The target is a DUF416 family protein from Myroides.

Target sequence: MVCSNLPWVFSKKLYVDPSTFHSELEKCYQSIATNKNLSLTNDQAIINYPEIIVQYQAWITTLDDLLACEDLLDGEDITEEDPDDENGCYLVEIQATLTAANLQYFTIGELLFKIHNLLSNKNLNEVNTFDSISLGEVDEIPIYYLNCK

Starting minibinder: DKLMERYERMKGRRSPEQQADPGFLSQQEYFLKVVIKQARKKGKSQEVIDSYEAELRRVQALKAQ

Structure prediction before any mutation:
């Protein structure tokens, strides 16, 4: 599916205004662009579904760090697991349900904005740069894997 | 070992083509380093740790391609 030449670094900086995020994303794109032909294509559909599940790896301190749209994978239960001694956190896989604003498709800008906000309250590690998003299972709601480097 | 089970489930959900994705391999490498560090702190046998390090070497070799 989608591999982007867009090395966006996820961080704890919360973006409330999508336009501010898109401006920063454009700066990221321009920092690696060899050609000035086009800005980042903010109006192109990269995922033609109105609703998707994104699956990603993250550190959480407690289950309270999970947002309303987030769940651990089926059968995961951190209550019987010891946290990592050095940071007191749990390294888990999370699924989040995302709905496109236009109820038709996601652009890369909207997708990364929403993923960034999901990750902004998680503990981050050095594997924090967007690499790609790949289609996994396709059922009623497709699951996409977030790959970071 | 809950972390290693989690690692295997994540890997198993992906096709062989997706398992070769550079970003996924970077995440696997990081995850395995966490697994190994935790296994050492918990005093797992050297046999167990060696098996985890073998998997780490496999991932690192794939990254180098």
């Amino acid at each position: 599916m989608v591999c982007s030449n867009l090395p966006w670094v996820f961080s704890k900086k919360l973006y409330v205004d999508p336009s501010t995020f898109h401006s920063e994303l454009e700066k990221c794109y321009q920092s690696i662009a060899t050609n000035k032909n086009l800005s980042l294509t903010n109006d192109q559909a990269i995922i033609n579904y109105p609703e998707i599940i994104v699956q990603y790896q993250a550190w959480i301190t407690t289950l309270d760090d999970l947002l309303a749209c987030e769940d651990l994978l089926d059968g995961e239960d951190i209550t019987e697991e010891d946290p990592d001694d050095e940071n007191g956190c749990y390294l888990v896989e999370i699924q989040a349900t995302l709905t496109a604003a236009n109820l038709q498709y996601f652009t890369i800008g909207e997708l990364l904005f929403k993923i960034h906000n999901l990750l902004s309250n998680k503990n981050l590690n050095e594997v924090n740069t967007f690499d790609s998003i790949s289609l996994g299972e396709v059922d009623e709601i497709p699951i996409y894997y977030l790959n970071c480097k | 070992d809950k972390l290693m089970e989690r690692y295997e489930r994540m890997k198993g959900r992906r096709s062989p083509e997706q398992q070769a994705d550079p970003g996924f391999l970077s995440q696997q490498e990081y995850f395995l380093k966490v697994v190994i560090k935790q296994a050492r702190k918990k005093g797992k046998s050297q046999e167990v740790i060696d098996s985890y390090e073998a998997e780490l070497r496999r991932v690192q070799a794939l990254k180098a391609q």

All structures and binding changes here come from a model's predictions for each variant, not from measurements.

## Design 1: position 23

The starting binder is our first reference. Its G23, in helix 3, makes a backbone hydrogen bond to target D131. Does G23A tighten or loosen the modelled complex?

Prediction: It tightens the complex and becomes the reference. Alanine rests against target D131 and N147, so its methyl group probably fills a little spare room.

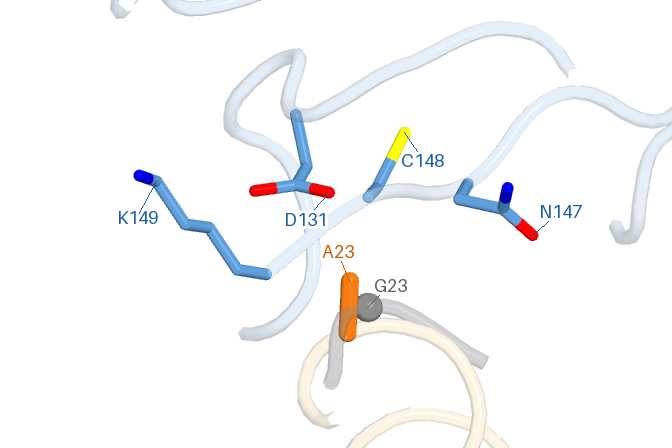
G23A near target D131, N147, C148 and K149, with the old side chain gray, the new one orange and target residues blue. Dashes in these pictures mark polar contacts in a single prediction; only those that persist from model to model count as bonds in the text.

## Design 2: position 31

Binder F31, in helix 3, lies against target Q57 and L91. Can the F31Y variant out-bind the reference?

Prediction: No, it falls far short. Tyrosine keeps L91 but loses Q57. Its hydroxyl may be hard to accommodate beside the target's nonpolar leucine.

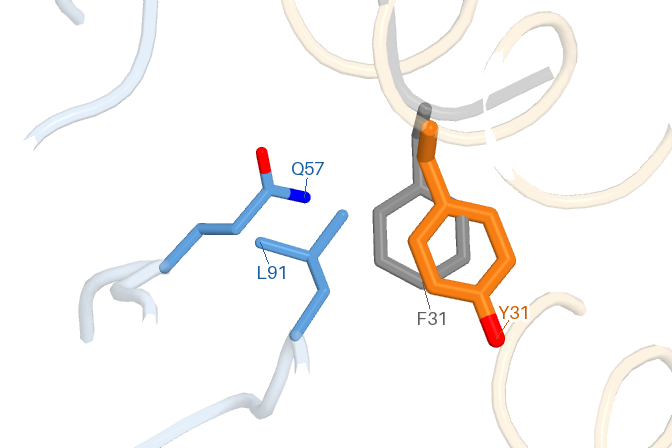
F31Y beside target Q57 and L91.

## Design 3: positions 10, 21 and 23

Binder M10, in helix 1, touches target E93. Loop residue D21 sits near the like-charged target D131, and A23 meets D131 and N147. Would M10W/D21H/A23G be a step backward?

Prediction: No, a step forward, and the new reference. W10 keeps the E93 contact, while H21 touches target M1 and hydrogen-bonds to D131. The restored glycine only grazes the target. Relieving charge repulsion plausibly helps, but no replacement can be credited alone.

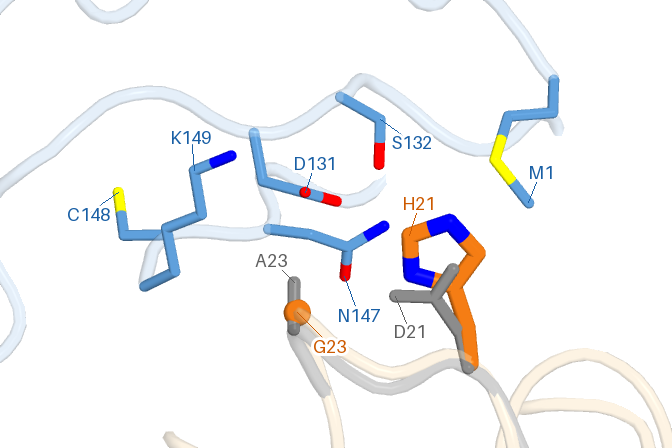
D21H/A23G near target M1, D131, S132 and N147.

## Design 4: position 38

Binder Q38, in helix 3, just brushes target D82. Does the Q38M variant lose affinity?

Prediction: No, affinity is roughly preserved, and the reference stays. Methionine leans on target D84, but an acidic loop probably offers little to a nonpolar side chain.

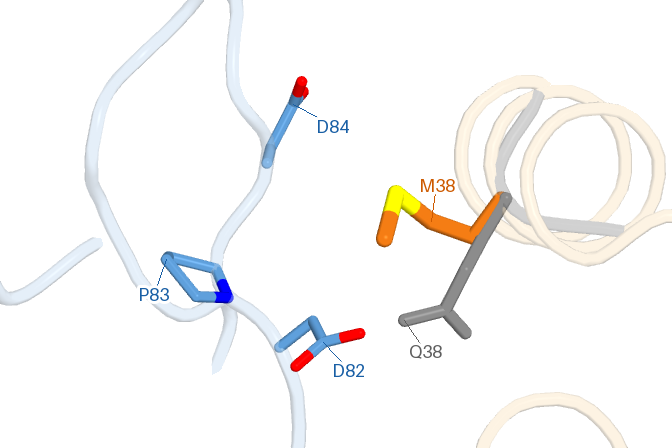
Q38M beside target D82, P83 and D84.

## Design 5: positions 14, 30 and 41

Binder loop residue R14 contacts target Y145 and N147. In helix 3, Y30 hydrogen-bonds to target W59 and touches N125, E126 and V127, while K41 pairs with target D85. Does R14K/Y30P/K41R tighten or loosen the complex?

Prediction: It loosens it greatly, and the model cannot place the binder reliably. Proline is the likeliest culprit, since it removes the aromatic ring and tends to break helices.

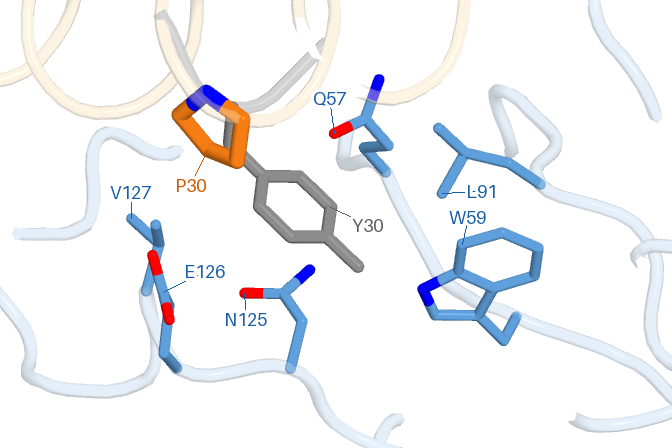
Y30P, laid onto the earlier pose, near target W59, N125, E126 and V127.

## Design 6: positions 11, 21 and 31

Binder K11, in helix 1, has no lasting target contact. H21 meets target M1 and D131, and F31 touches L91 and E93. Can K11Y/H21D/F31H out-bind the reference?

Prediction: No, it falls well short. Y11 and H31 both hydrogen-bond to target Q57, and D21 to S132 and N147. Renewed repulsion from D131 and a more polar ring against L91 may outweigh those bonds.

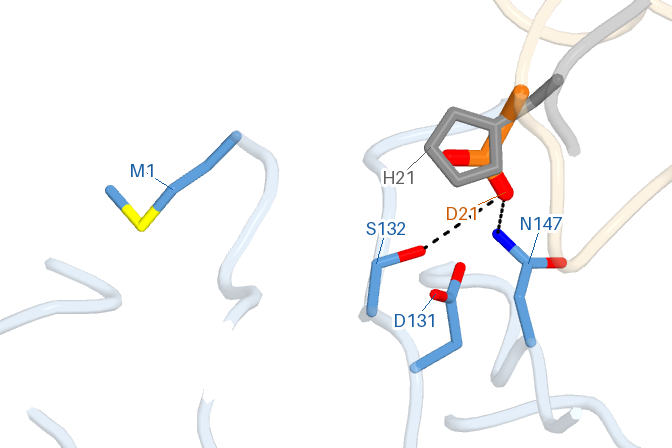
H21D near target M1, D131, S132 and N147.

## Design 7: positions 11, 20, 30 and 34

Binder K11 and helix 2's A20 make no consistent target contact. Y30 spans target W59 and N125 through V127, and helix 3's V34 touches W59 and L91. Would K11F/A20L/Y30E/V34A be a step backward?

Prediction: No, a step forward, and all four carry into the new reference. E30 hydrogen-bonds to target Q57 and W59 and lies against L91 and V127. F11 and A34 make only glancing contact, and L20 nothing steady. Binder W10 gains Q57 and a hydrogen bond to target E76. Smaller residues at 30 and 34 may let the binder settle more snugly, though their effects are not isolated.

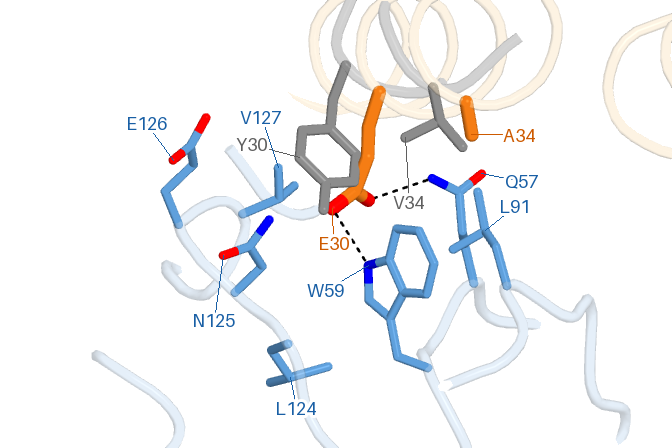
Y30E/V34A near target Q57, W59, L91 and V127.

## Design 8: positions 3, 30 and 31

Binder L3, in helix 1, has no stable target contact. E30 hydrogen-bonds to target Q57 and W59, and F31 covers L91. Does L3F/E30I/F31Y lose affinity?

Prediction: Yes, a great deal, and the binder shifts. F3 finds no partner, Y31 keeps L91, and I30 touches target E126. Isoleucine cannot make glutamate's hydrogen bonds, which probably adds to the penalty already seen for F31Y.

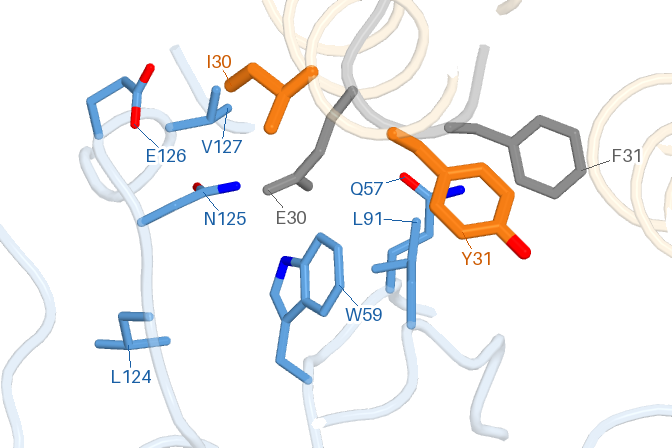
E30I/F31Y near target Q57, W59, L91 and E126.

## Design 9: positions 1, 18, 21 and 30

Binder D1, at the chain's tip, has no regular partner. Helix 2's Q18 touches target S134 and hydrogen-bonds to the L135 backbone. H21 now only skims the D131 area, and E30 bonds to Q57 and W59. Does D1S/Q18M/H21S/E30Y tighten or loosen the complex?

Prediction: It loosens it sharply, leaving no trustworthy placement. Methionine lacks glutamine's hydrogen-bonding amide, which may matter. Tyrosine served at 30 earlier, so any cost there probably depends on its neighbours.

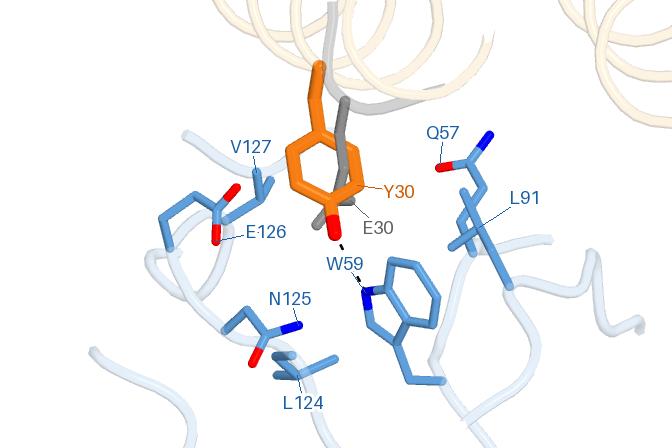
E30Y near target Q57, W59, L91 and V127.

## Design 10: position 10

Binder W10 nestles among target Q57, E76, L91, V92 and E93, hydrogen-bonding to E76. Can W10E out-bind the reference?

Prediction: No, it falls far short. Glutamate instead hydrogen-bonds to target Q55 and touches L73. It likely fails by giving up the broad ring and bringing negative charge toward E76 and E93.

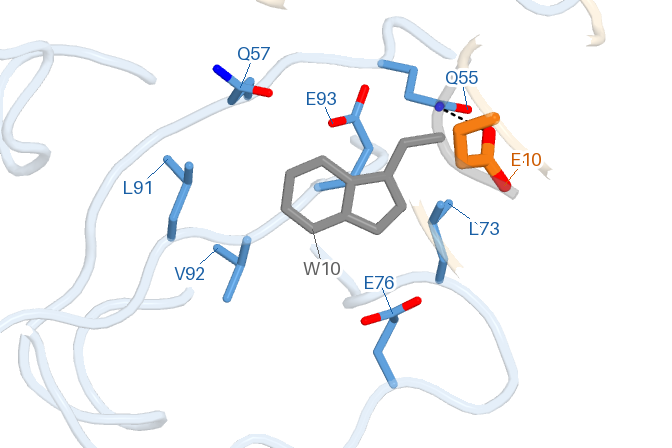
W10E near target Q55, L73, E76, L91 and E93.

## Design 11: positions 9, 31 and 41

Binder R9, in helix 1, forms a salt bridge with target E76 and a hydrogen bond to the G75 backbone. F31 covers L91, and K41 grazes the loop around P83. Would R9G/F31Y/K41Q be a step backward?

Prediction: Yes, binding worsens greatly, with no dependable docking position. F31Y was already costly alone, and glycine removes R9's charge and may weaken the helix.

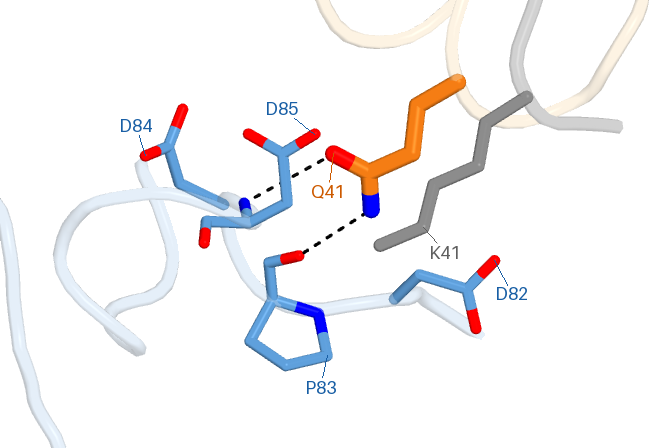
K41Q near target D82, P83, D84 and D85.

## Design 12: position 22

Binder P22 opens helix 3 and rests on target D131. Does P22N lose affinity?

Prediction: Yes, a large amount. Asparagine only skims target D131 and K149, and binder Q27 and E30 loosen their hold on Q57 and L91, respectively. Proline's rigidity may set the helix in position.

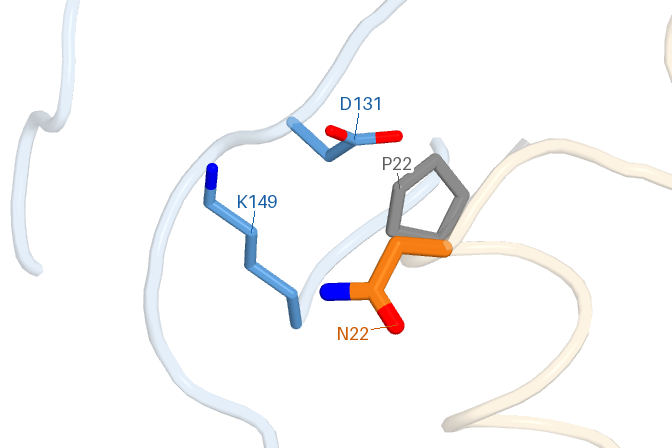
P22N beside target D131 and K149.

## Design 13: positions 10, 18, 26 and 34

Binder W10 fills the site around target L91, and Q18 bonds to the L135 backbone. In helix 3, S26 touches target K149 and A34 brushes W59 and L91. Does W10L/Q18V/S26N/A34I tighten or loosen the complex?

Prediction: It loosens it greatly, and the binder moves. L10 keeps target L91 and V92 but loses E76. V18 meets Y145, N26 grazes V127, and I34 reaches W59 and D85. Lost hydrogen bonds and extra bulk at 34 could both contribute.

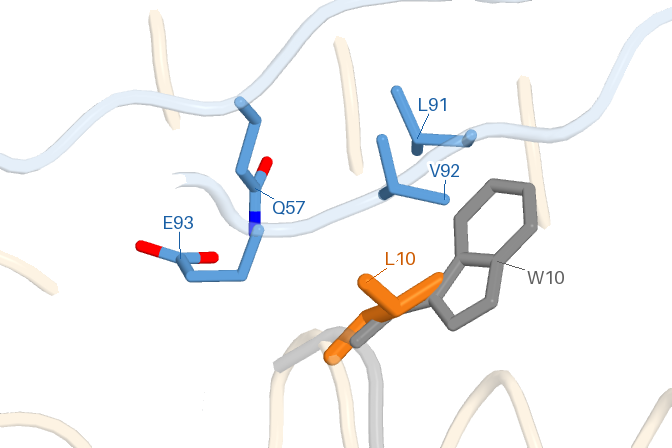
W10L near target Q57, L91, V92 and E93, with the old binder laid onto the new pose.

## Design 14: positions 9, 14, 18 and 37

Binder R9 pairs with target E76, R14 lies on Y145, and Q18 bonds to L135. Helix 3's K37 forms salt bridges with target D84, D85 and E86. Can R9M/R14G/Q18E/K37R out-bind the reference?

Prediction: No, it falls far behind. M9 and G14 lose steady contact, E18 merely skims target S134, and W10's grip weakens. R37 still pairs with D84 and E86, so the other replacements probably cost more.

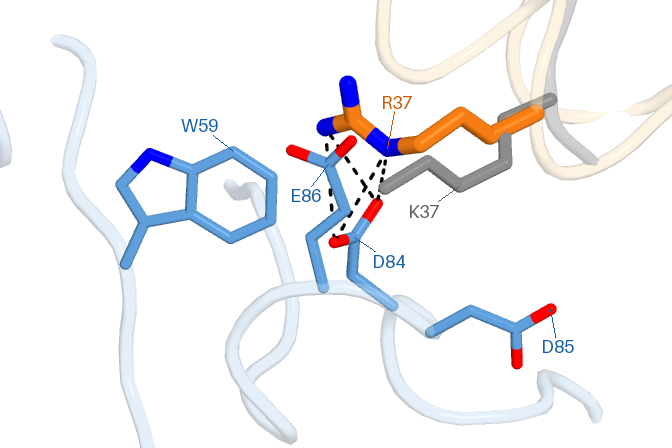
K37R near target D84, D85 and E86.

## Design 15: positions 2, 9, 14 and 24

In helix 1, binder K2 and R9 pair with target E80 and E76. R14 touches target Y145, and helix 3's F24 brushes N147. Would K2R/R9Q/R14I/F24L be a step backward?

Prediction: Yes, a large one, and the binder's position becomes uncertain. Removing two arginines plausibly weakens attraction to this acidic target.

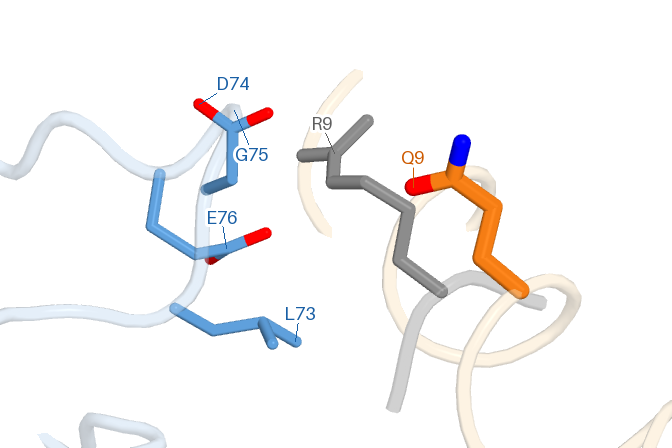
R9Q, laid onto the earlier pose, near target G75 and E76.

## Design 16: positions 13, 22, 23 and 30

Binder loop residue R13 pairs with target E137. P22 and G23 meet target D131, and E30 bonds to Q57 and W59. Does R13H/P22Y/G23L/E30W lose affinity?

Prediction: Yes, heavily, with no convincing bound arrangement. Three bulkier side chains may crowd helix 3 off the target, and the E137 salt bridge is probably lost.

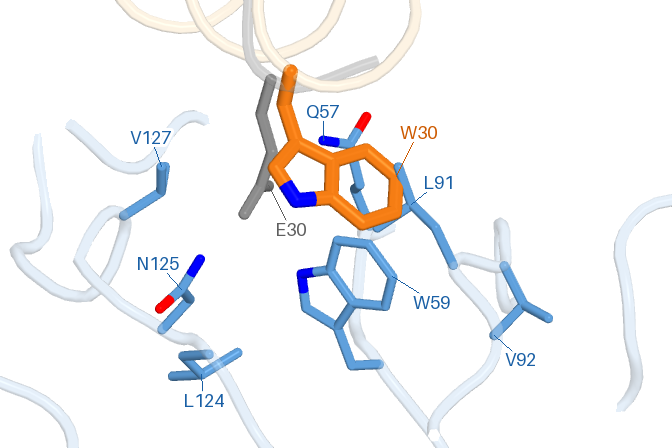
E30W, laid onto the earlier pose, near target Q57, W59, L91 and V127.

## What the target wants

The best is design 7, which has a confidently modelled interface and is predicted to bind far better than the start. It carries M10W/K11F/A20L/D21H/Y30E/V34A.

Final sequence: DKLMERYERWFGRRSPEQQLHPGFLSQQEEFLKAVIKQARKKGKSQEVIDSYEAELRRVQALKAQ

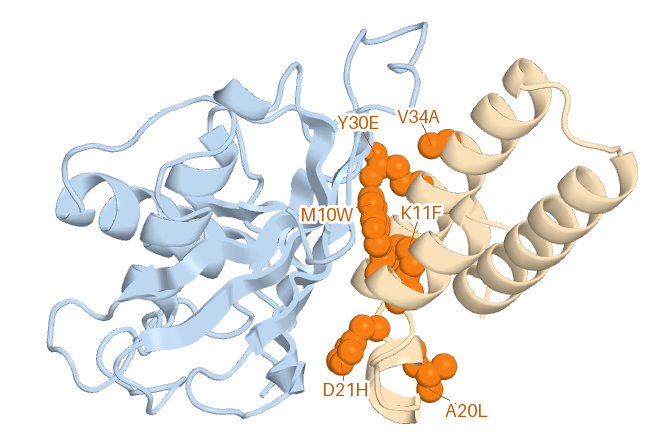
The final complex, with the target pale blue, the binder pale orange and side chains that differ from the start as orange spheres.

The predictions favor tryptophan at binder position 10 and phenylalanine at 31, both against target L91, and proline at 22 against D131. Single replacements support these three most directly.

Contacts and combined replacements also favor glutamate at binder position 30 for target Q57 and W59, glutamine at 18 and 27 for backbone hydrogen bonds, and small residues at 23 and 34. Positive side chains at binder positions 2, 6, 9, 13 and 37 complement the target's acidic surface, while R14 lies on target Y145.

The predictions argue against negative charge at binder position 10 and probably 21, polar rings at 31, proline within helix 3, and stripping away the arginines.